Mutating an antibody Fv against a DUF6984 family protein

The target is a DUF6984 family protein from Acaryochloris: MRPPTELELPILEYLFTMAGLKQIPCSLRLKSMNDGEMGSLLFENLDRIDRRLGETVAQCYFEDSDGTLVSATLNLDQHGALFELDMWKADFSKLQRWPLKEEIRTLP

The starting Fv, with heavy (HC) and light (LC) chains each numbered sequentially: VH: QVQLQQSAAELARPGASVKMSCKASGYTSTRALIHWIKQRPGQGLEWIGYIFPVLDHKEYNQKFRDKTTLTADKSSSTAYMQLSSLTSEDSAVYYCARVENSRNRFEYWGQGTLVTVSA VL: QAVVTQESALTTSPGETVTLTCRSSTGAVTTSNGPNWVQEKPDHLFTGLIGGTSNRIPGVPARFSGSLIGDKAALTITGAQTEDEAIYFCALVIDGDHVFGGGTKLTVL

In silico complex, binder last:
Amino acid sequence: MRPPTELELPILEYLFTMAGLKQIPCSLRLKSMNDGEMGSLLFENLDRIDRRLGETVAQCYFEDSDGTLVSATLNLDQHGALFELDMWKADFSKLQRWPLKEEIRTLP
Amino acid sequence: QVQLQQSAAELARPGASVKMSCKASGYTSTRALIHWIKQRPGQGLEWIGYIFPVLDHKEYNQKFRDKTTLTADKSSSTAYMQLSSLTSEDSAVYYCARVENSRNRFEYWGQGTLVTVSA
Amino acid sequence: QAVVTQESALTTSPGETVTLTCRSSTGAVTTSNGPNWVQEKPDHLFTGLIGGTSNRIPGVPARFSGSLIGDKAALTITGAQTEDEAIYFCALVIDGDHVFGGGTKLTVL
């Protein structure tokens, strides 16, 4: 577990604002998930109970530098605790560049 | 538990079109991606393409680009595949396969739709 | 044209450990290829087993595991059972295409 990088902060701040979460993204601890380097993140939870996907509380999309769309979804676990950022690049290739806030769009 | 129900078998004439469906039920995600796969008798599996409805995005294997049209209805969790200009080479079982996160590819499979093209 | 190659057939016995492999014609298999394993049982019953190299799909028995071994993706069945007799396909993403191997027929005697 580590703090977010400076490159990860813009999309985390965007999604936390959209979700109405009070937590400050730079104070979080998280790790990269094994998703083929698309950028998915798992958030630390001090409860050591088996965690499963629960509610989606925010989602957005952006265009990677290679022109491919990326879906970003902020999810809670089944207990309502912060769980994951699911970064899903449409062609399944590795993320080339983390987005700036102005590059982020709301899903319809 | 996600379950995929595909539409019934199709019997068609050469030159016609068929449209089949793949409906997800049970616990499902709105951000799922749906693949379509072809299997002819005695042949392996051939990837046709996928639709990613949340991004309004589709990709096709180039072999099938002029043959297939993929669509989806997000409100009913149903994906569709249309095959056009049918020939005997299109006689096969067609599967949908659904994935609900970025880490996996082919999590849940439908039962298949048999398409038979005969003159 | 990328080709994904699997053993055509393997035989094992109940309780044995067996490893199936998946090779790409374009080079070493990495996590970026997103190796995925699928089981086909009689009557065209397809079940996802492993995604993203090593992620066991929910409901899949723990005896199934995925890994990279050398330049190949691998599916290992630790303590094979008679109901594991099936055809196993791997799939790789290569240059934007999802390419299936020819499948491995596993016999469990």

Every structure and binding outcome here is a computer prediction, not a measurement.

The first mutant is HC F52H/V54L, in CDR-H2. In the starting template, HC F52 rests against target W88 and A90, and HC V54 against target L107. The prediction is essentially a tie, so the template stays. HC H52 keeps target W88 but loses A90, while HC L54 still meets target L107. Histidine's flat ring may be a passable substitute for phenylalanine's.

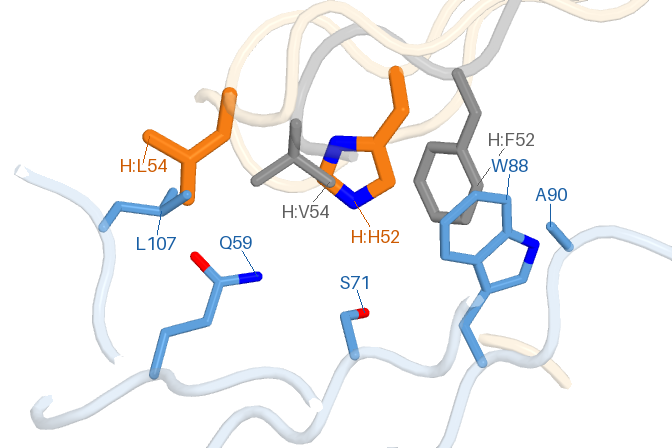
HC F52H/V54L near target Q59, S71, W88, A90 and L107, with old side chains gray, new ones orange and target residues blue. Each close-up shows one of several predicted models, with close polar atoms joined by dashes; the discussion ignores those that don't recur across predictions.

HC F52L replaces that same ring, beside target W88 and A90, with a branched aliphatic side chain. It comes out far behind in the prediction. No reliable pose emerges, but the result suggests that this site needs a ring's shape as well as hydrophobicity.

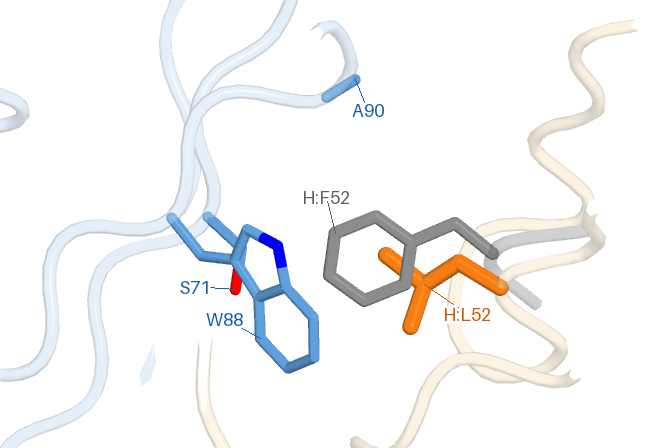
HC F52L laid onto the template's pose, with target S71, W88 and A90.

HC R103N changes a CDR-H3 arginine that forms salt bridges with target E84 and D86 and lies against M33 and D35. The mutation is expected to reduce affinity sharply, and the complex cannot be placed with confidence. Short, neutral asparagine probably lacks both the reach and the charge for this acidic patch.

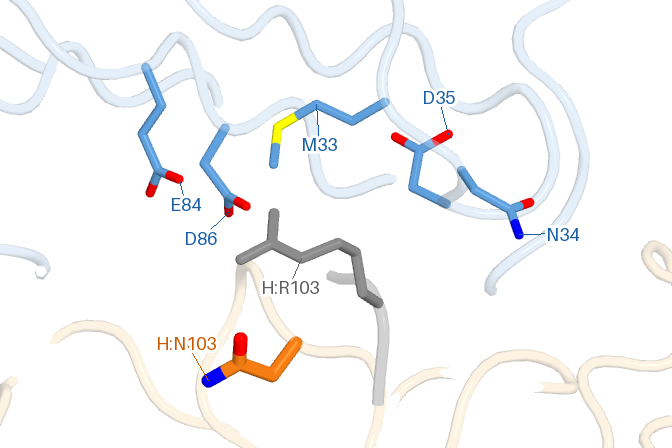
HC R103N overlaid on the template's pose, with target M33, N34, D35, E84 and D86.

In HC Y27F/S102A, the tyrosine being replaced only grazes target G54. The serine hydrogen bonds to target S40, D86 and the M87 backbone, and touches W88. This mutant falls far behind in the prediction, with no dependable pose. Losing the serine hydroxyl is the likelier cause, though the mutations are not tested separately.

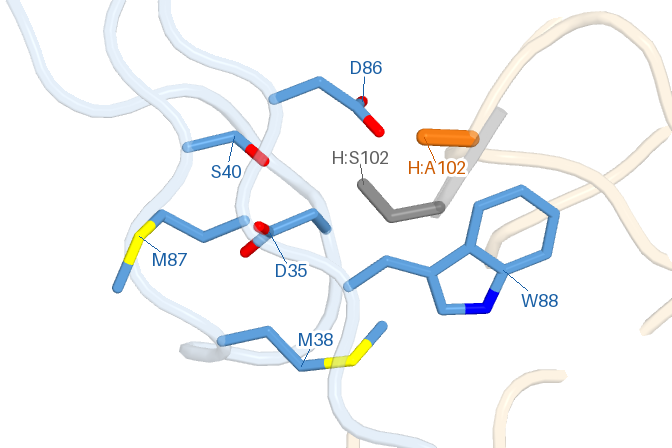
HC S102A on the template's pose, with target S40, D86, M87 and W88.

LC V93I lengthens a CDR-L3 residue that has no consistent contact with the target. It comes out ahead in the prediction and becomes the template. LC I93 now reaches target F92, and LC G52 and LC N55 gain hydrogen bonds to target N34. The extra carbon plausibly closes a small gap beside the aromatic ring.

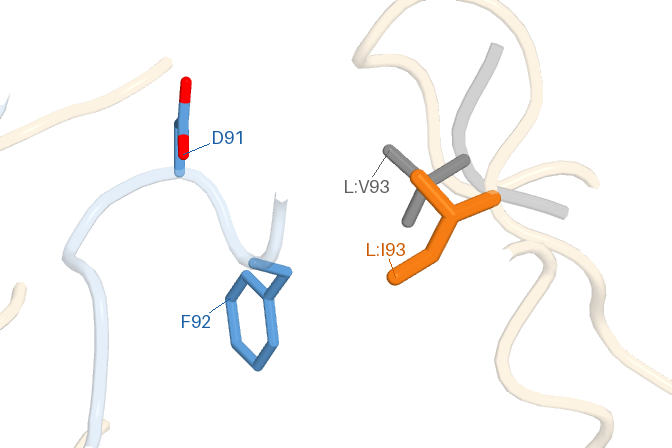
LC V93I beside target D91 and F92.

HC Y27I swaps the CDR-H1 ring that brushes target G54 for an aliphatic group. Affinity is expected to drop. HC I27 makes no lasting contact, and the hydrogen bond from LC G52 to target N34 disappears. The tyrosine may help shape its loop, since its faint contact hardly explains the loss.

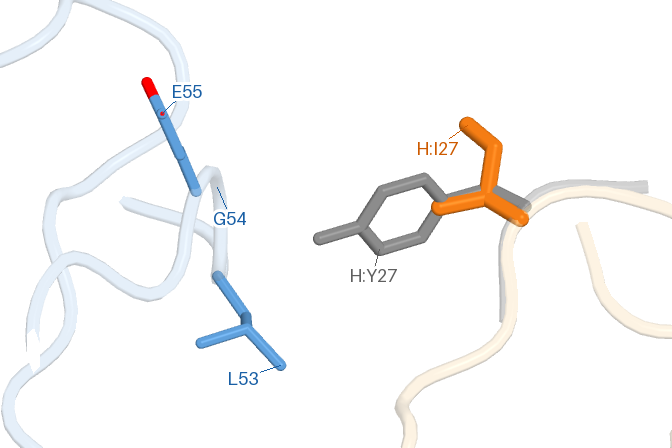
HC Y27I near target L53, G54 and E55.

HC S102T/LC N55W alters the serine bonded to target S40, D86 and M87, along with the CDR-L2 asparagine bonded to the backbone of target N34. The pair comes out behind in the prediction. The pose shifts: HC T102 holds on to target D86 and W88 but loses the bonds to S40 and M87, and LC W55 trades its hydrogen bond for contact with target M33. Threonine's methyl may crowd a tight polar site, though the bulky tryptophan could also be responsible.

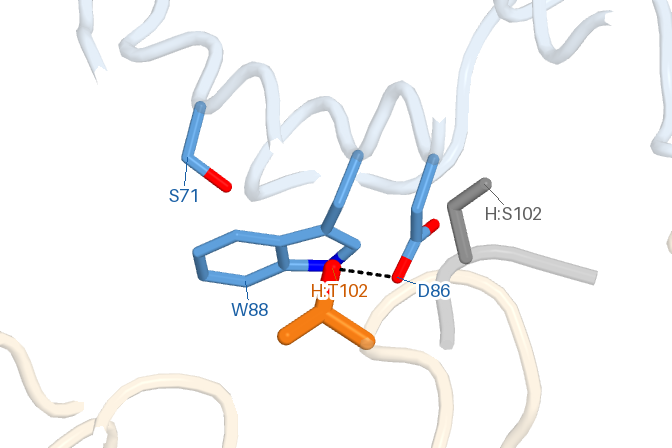
HC S102T with target S71, D86 and W88, the old binder laid onto the new pose.

HC L33D/H35G changes a CDR-H1 leucine lying against target W88 and F92, and a histidine that just reaches F92. This is expected to reduce affinity. HC D33 still touches target W88, but HC F52 loses both W88 and A90. A charge beside aromatic rings, a cavity left by glycine, or both may unsettle the neighboring packing.

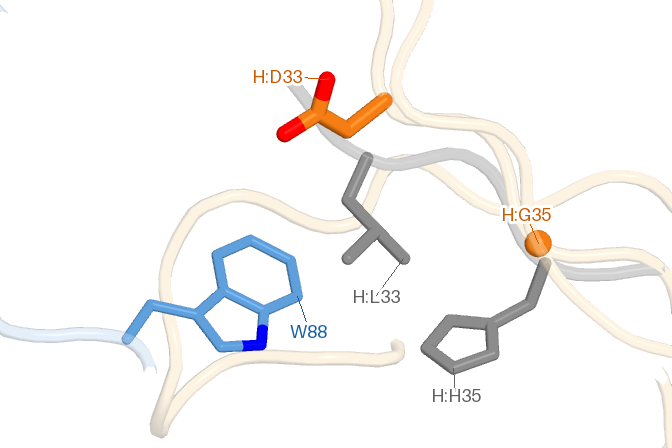
HC L33D/H35G with target W88, the old binder laid onto the new pose.

HC F52W/N101L enlarges the ring on target W88 and A90 and replaces a CDR-H3 asparagine that skims target D86 and W88. The prediction puts it ahead, and both mutations join the template. In a shifted pose, HC W52 spans target L69, S71 and W88, HC L101 settles against W88, and HC T30 gains a hydrogen bond to target Q59. HC L33 and HC Y50 give up target F92. Fuller nonpolar coverage around target W88 probably outweighs that loss, although neither mutation can be credited alone.

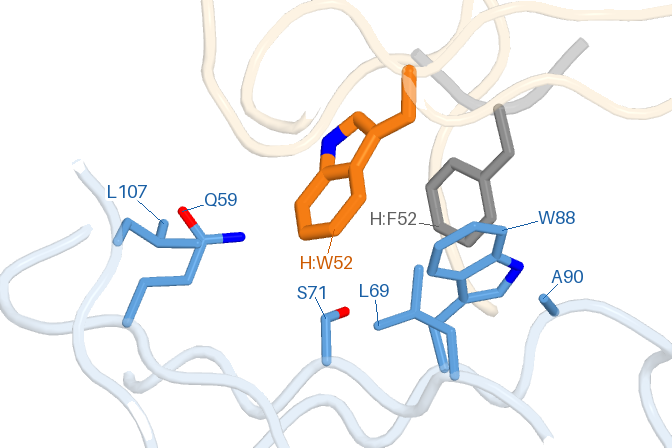
HC F52W among target Q59, L69, S71, W88, A90 and L107.

HC N104M puts a longer, nonpolar side chain where asparagine touches target F92. It comes out behind in the prediction. Methionine touches the same residue, so the contacts do not explain the difference.

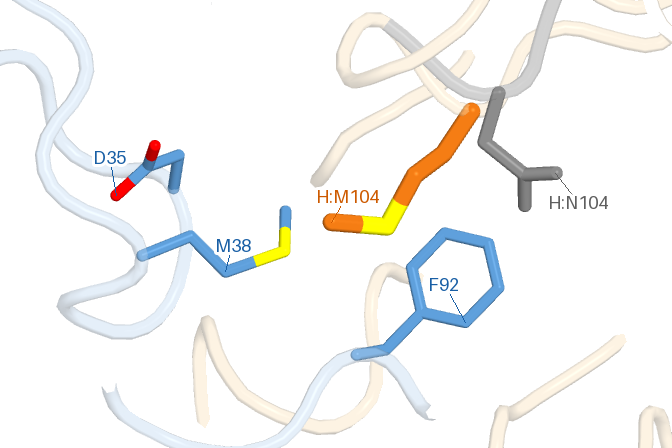
HC N104M near target D35, M38 and F92.

HC L33S shrinks a leucine that, in this template, contacts only target W88. Predicted affinity is about unchanged, and the template keeps leucine. Serine makes no persistent contact, which suggests that the surrounding residues now cover target W88 well enough without it.

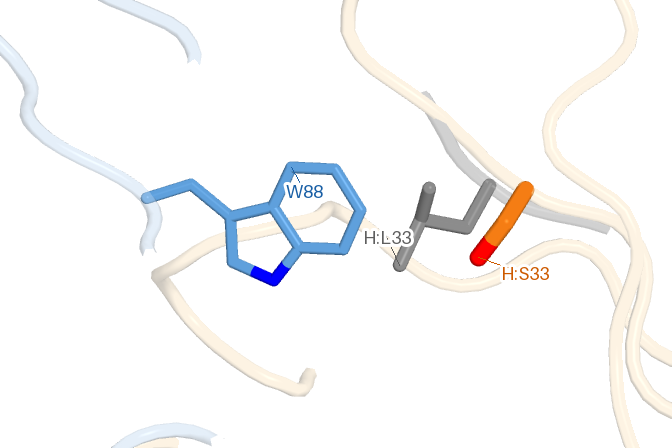
HC L33S beside target W88.

HC R31F replaces a CDR-H1 arginine that lies along target L53 and T73 and hydrogen bonds to T56 and the G54 backbone. A large reduction in affinity is expected, and the model finds no trustworthy pose. Phenylalanine offers bulk but no side-chain hydrogen bond donors, which this target loop probably needs.

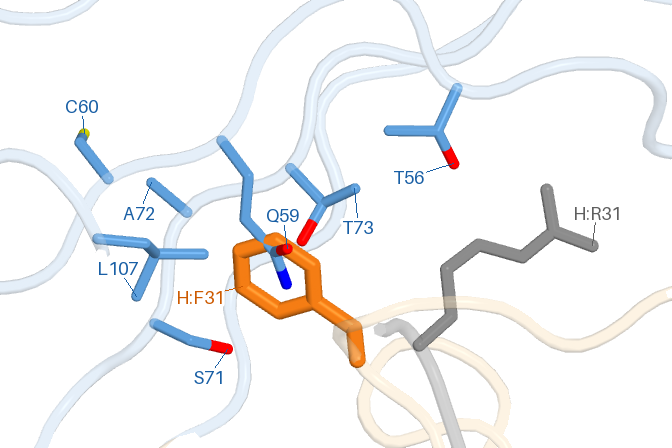
HC R31F placed on the template's pose, with target T56, Q59, S71 and T73.

HC H57Y/V99T changes a CDR-H2 histidine resting on target L69 and A90, and a CDR-H3 valine that no longer makes regular contact. This mutant comes out far ahead in the prediction and is the new template. HC Y57 touches the same residues, HC T99 still has no regular contact, and the backbone of HC S102 gains a hydrogen bond to target D86. The larger ring may fit better, or threonine may steady CDR-H3, but the contacts show neither which mutation matters nor why the gain is so large.

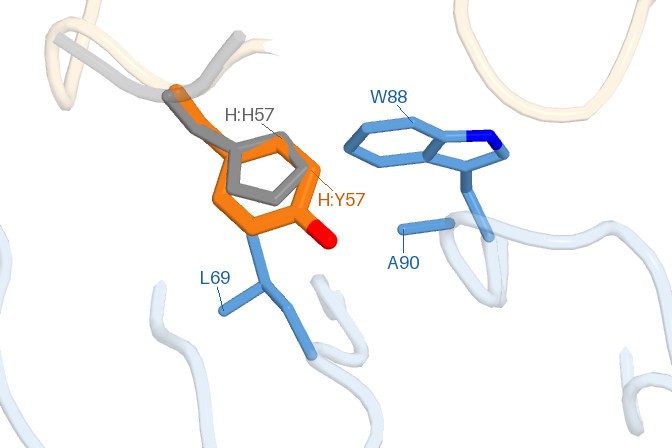
HC H57Y with target L69, W88 and A90.

HC N104T/LC G96N changes the asparagine on target F92 and a CDR-L3 glycine in glancing contact with target D91. The prediction leaves it far behind. LC N96 now rests against target D91, but HC T104 nearly loses target F92, and HC R31 loses its bond to the target G54 backbone. Threonine may fit poorly, or the light chain loop may need glycine's flexibility.

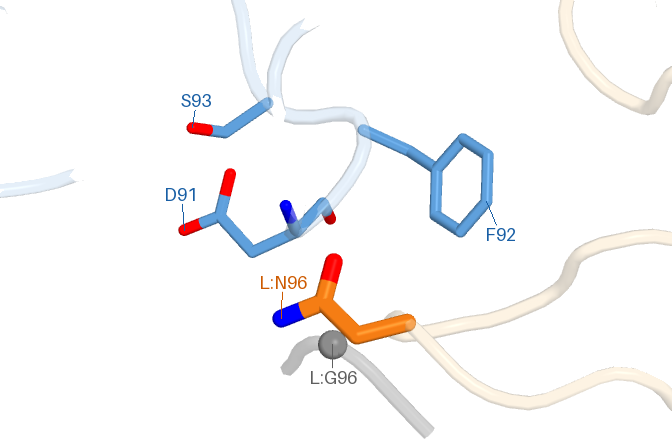
LC G96N beside target D91, F92 and S93.

HC L55N/S102M replaces a leucine nestled among target Y61, L69, L107 and P108, and the serine bonded to target S40 and D86. It is expected to reduce affinity greatly, and no convincing pose results. Either mutation could be responsible: asparagine brings a polar amide into a hydrophobic patch, while methionine removes a hydroxyl and adds bulk.

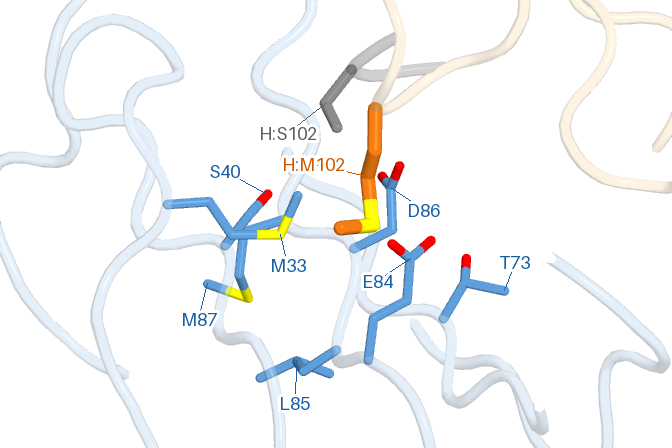
HC S102M laid onto the template's pose, with target S40, E84, D86 and M87.

HC L55R changes only the leucine among target Y61, L69, L107 and P108. It comes out behind in the prediction. Arginine hydrogen bonds to target Y61 and still touches it and L107, but loses L69 and P108, and HC T30 loses a bond to target Q59. The new hydrogen bond apparently does not repay the lost nonpolar fit.

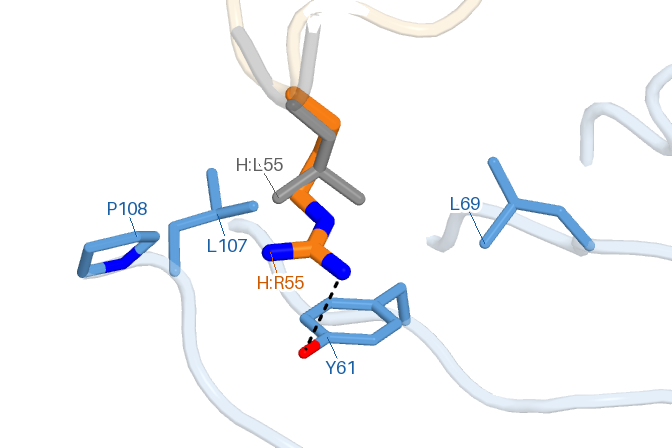
HC L55R among target Y61, L69, L107 and P108.

HC Y57F/L101V removes the hydroxyl from the ring on target L69 and A90, and shortens the leucine on target D86 and W88. Predicted affinity falls steeply. HC F57 keeps its partners, while HC V101 retains only target W88. HC T30 also loses its hydrogen bonds to target Q59, and HC R31 its contact with target L53. These small trims may change how the whole Fv sits, though their shares cannot be separated.

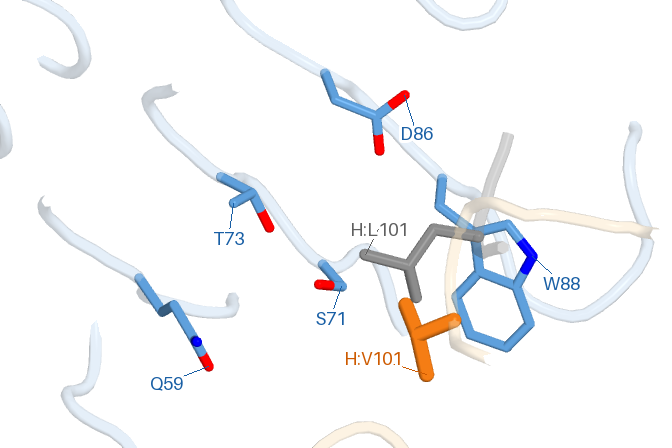
HC L101V with target Q59, S71, T73, D86 and W88.

The best design overall carries HC F52W/H57Y/V99T/N101L and LC V93I, and comes out far ahead of the start in the prediction, with a confidently modelled interface: VH: QVQLQQSAAELARPGASVKMSCKASGYTSTRALIHWIKQRPGQGLEWIGYIWPVLDYKEYNQKFRDKTTLTADKSSSTAYMQLSSLTSEDSAVYYCARTELSRNRFEYWGQGTLVTVSA VL: QAVVTQESALTTSPGETVTLTCRSSTGAVTTSNGPNWVQEKPDHLFTGLIGGTSNRIPGVPARFSGSLIGDKAALTITGAQTEDEAIYFCALIIDGDHVFGGGTKLTVL

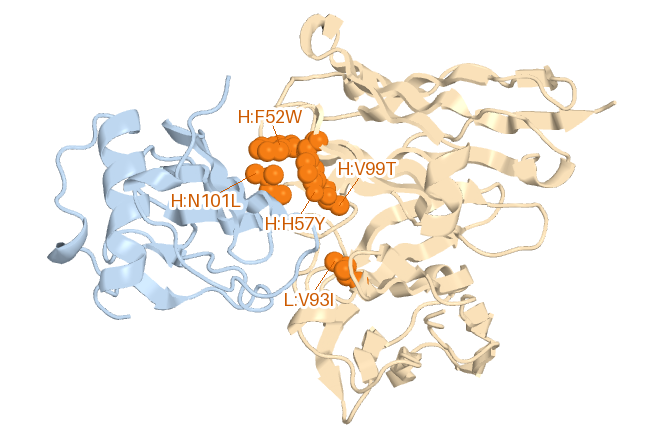
The final complex, with the target pale blue, the binder pale orange and side chains that differ from the start as orange spheres.

The predictions favor a binder that covers target W88 and the nonpolar surface beside it. That means an aromatic ring at HC 52, leucine at HC 55 for the patch around target Y61, L69 and L107, and isoleucine at LC 93 to reach target F92. HC W52 with L101, and HC Y57 with T99, are favored as pairs. HC Y50, never mutated, also meets target W88 and bonds to the A90 backbone.

Around that core, they favor specific polar side chains: HC R31 for target G54 and T56, HC R103 for the acidic patch at target E84, and HC N104 beside target F92. A small serine at HC 102 appears to suit target S40 and D86, though it is only ever replaced alongside another mutation, and HC T30 supplies hydrogen bonds to target Q59. HC 33 tolerates serine once target W88 is otherwise covered. The predictions argue against removing either arginine, putting an aliphatic residue at HC 27 or HC 52, making HC 55 polar or charged, enlarging HC 102, or trimming HC 57 and HC 101 together.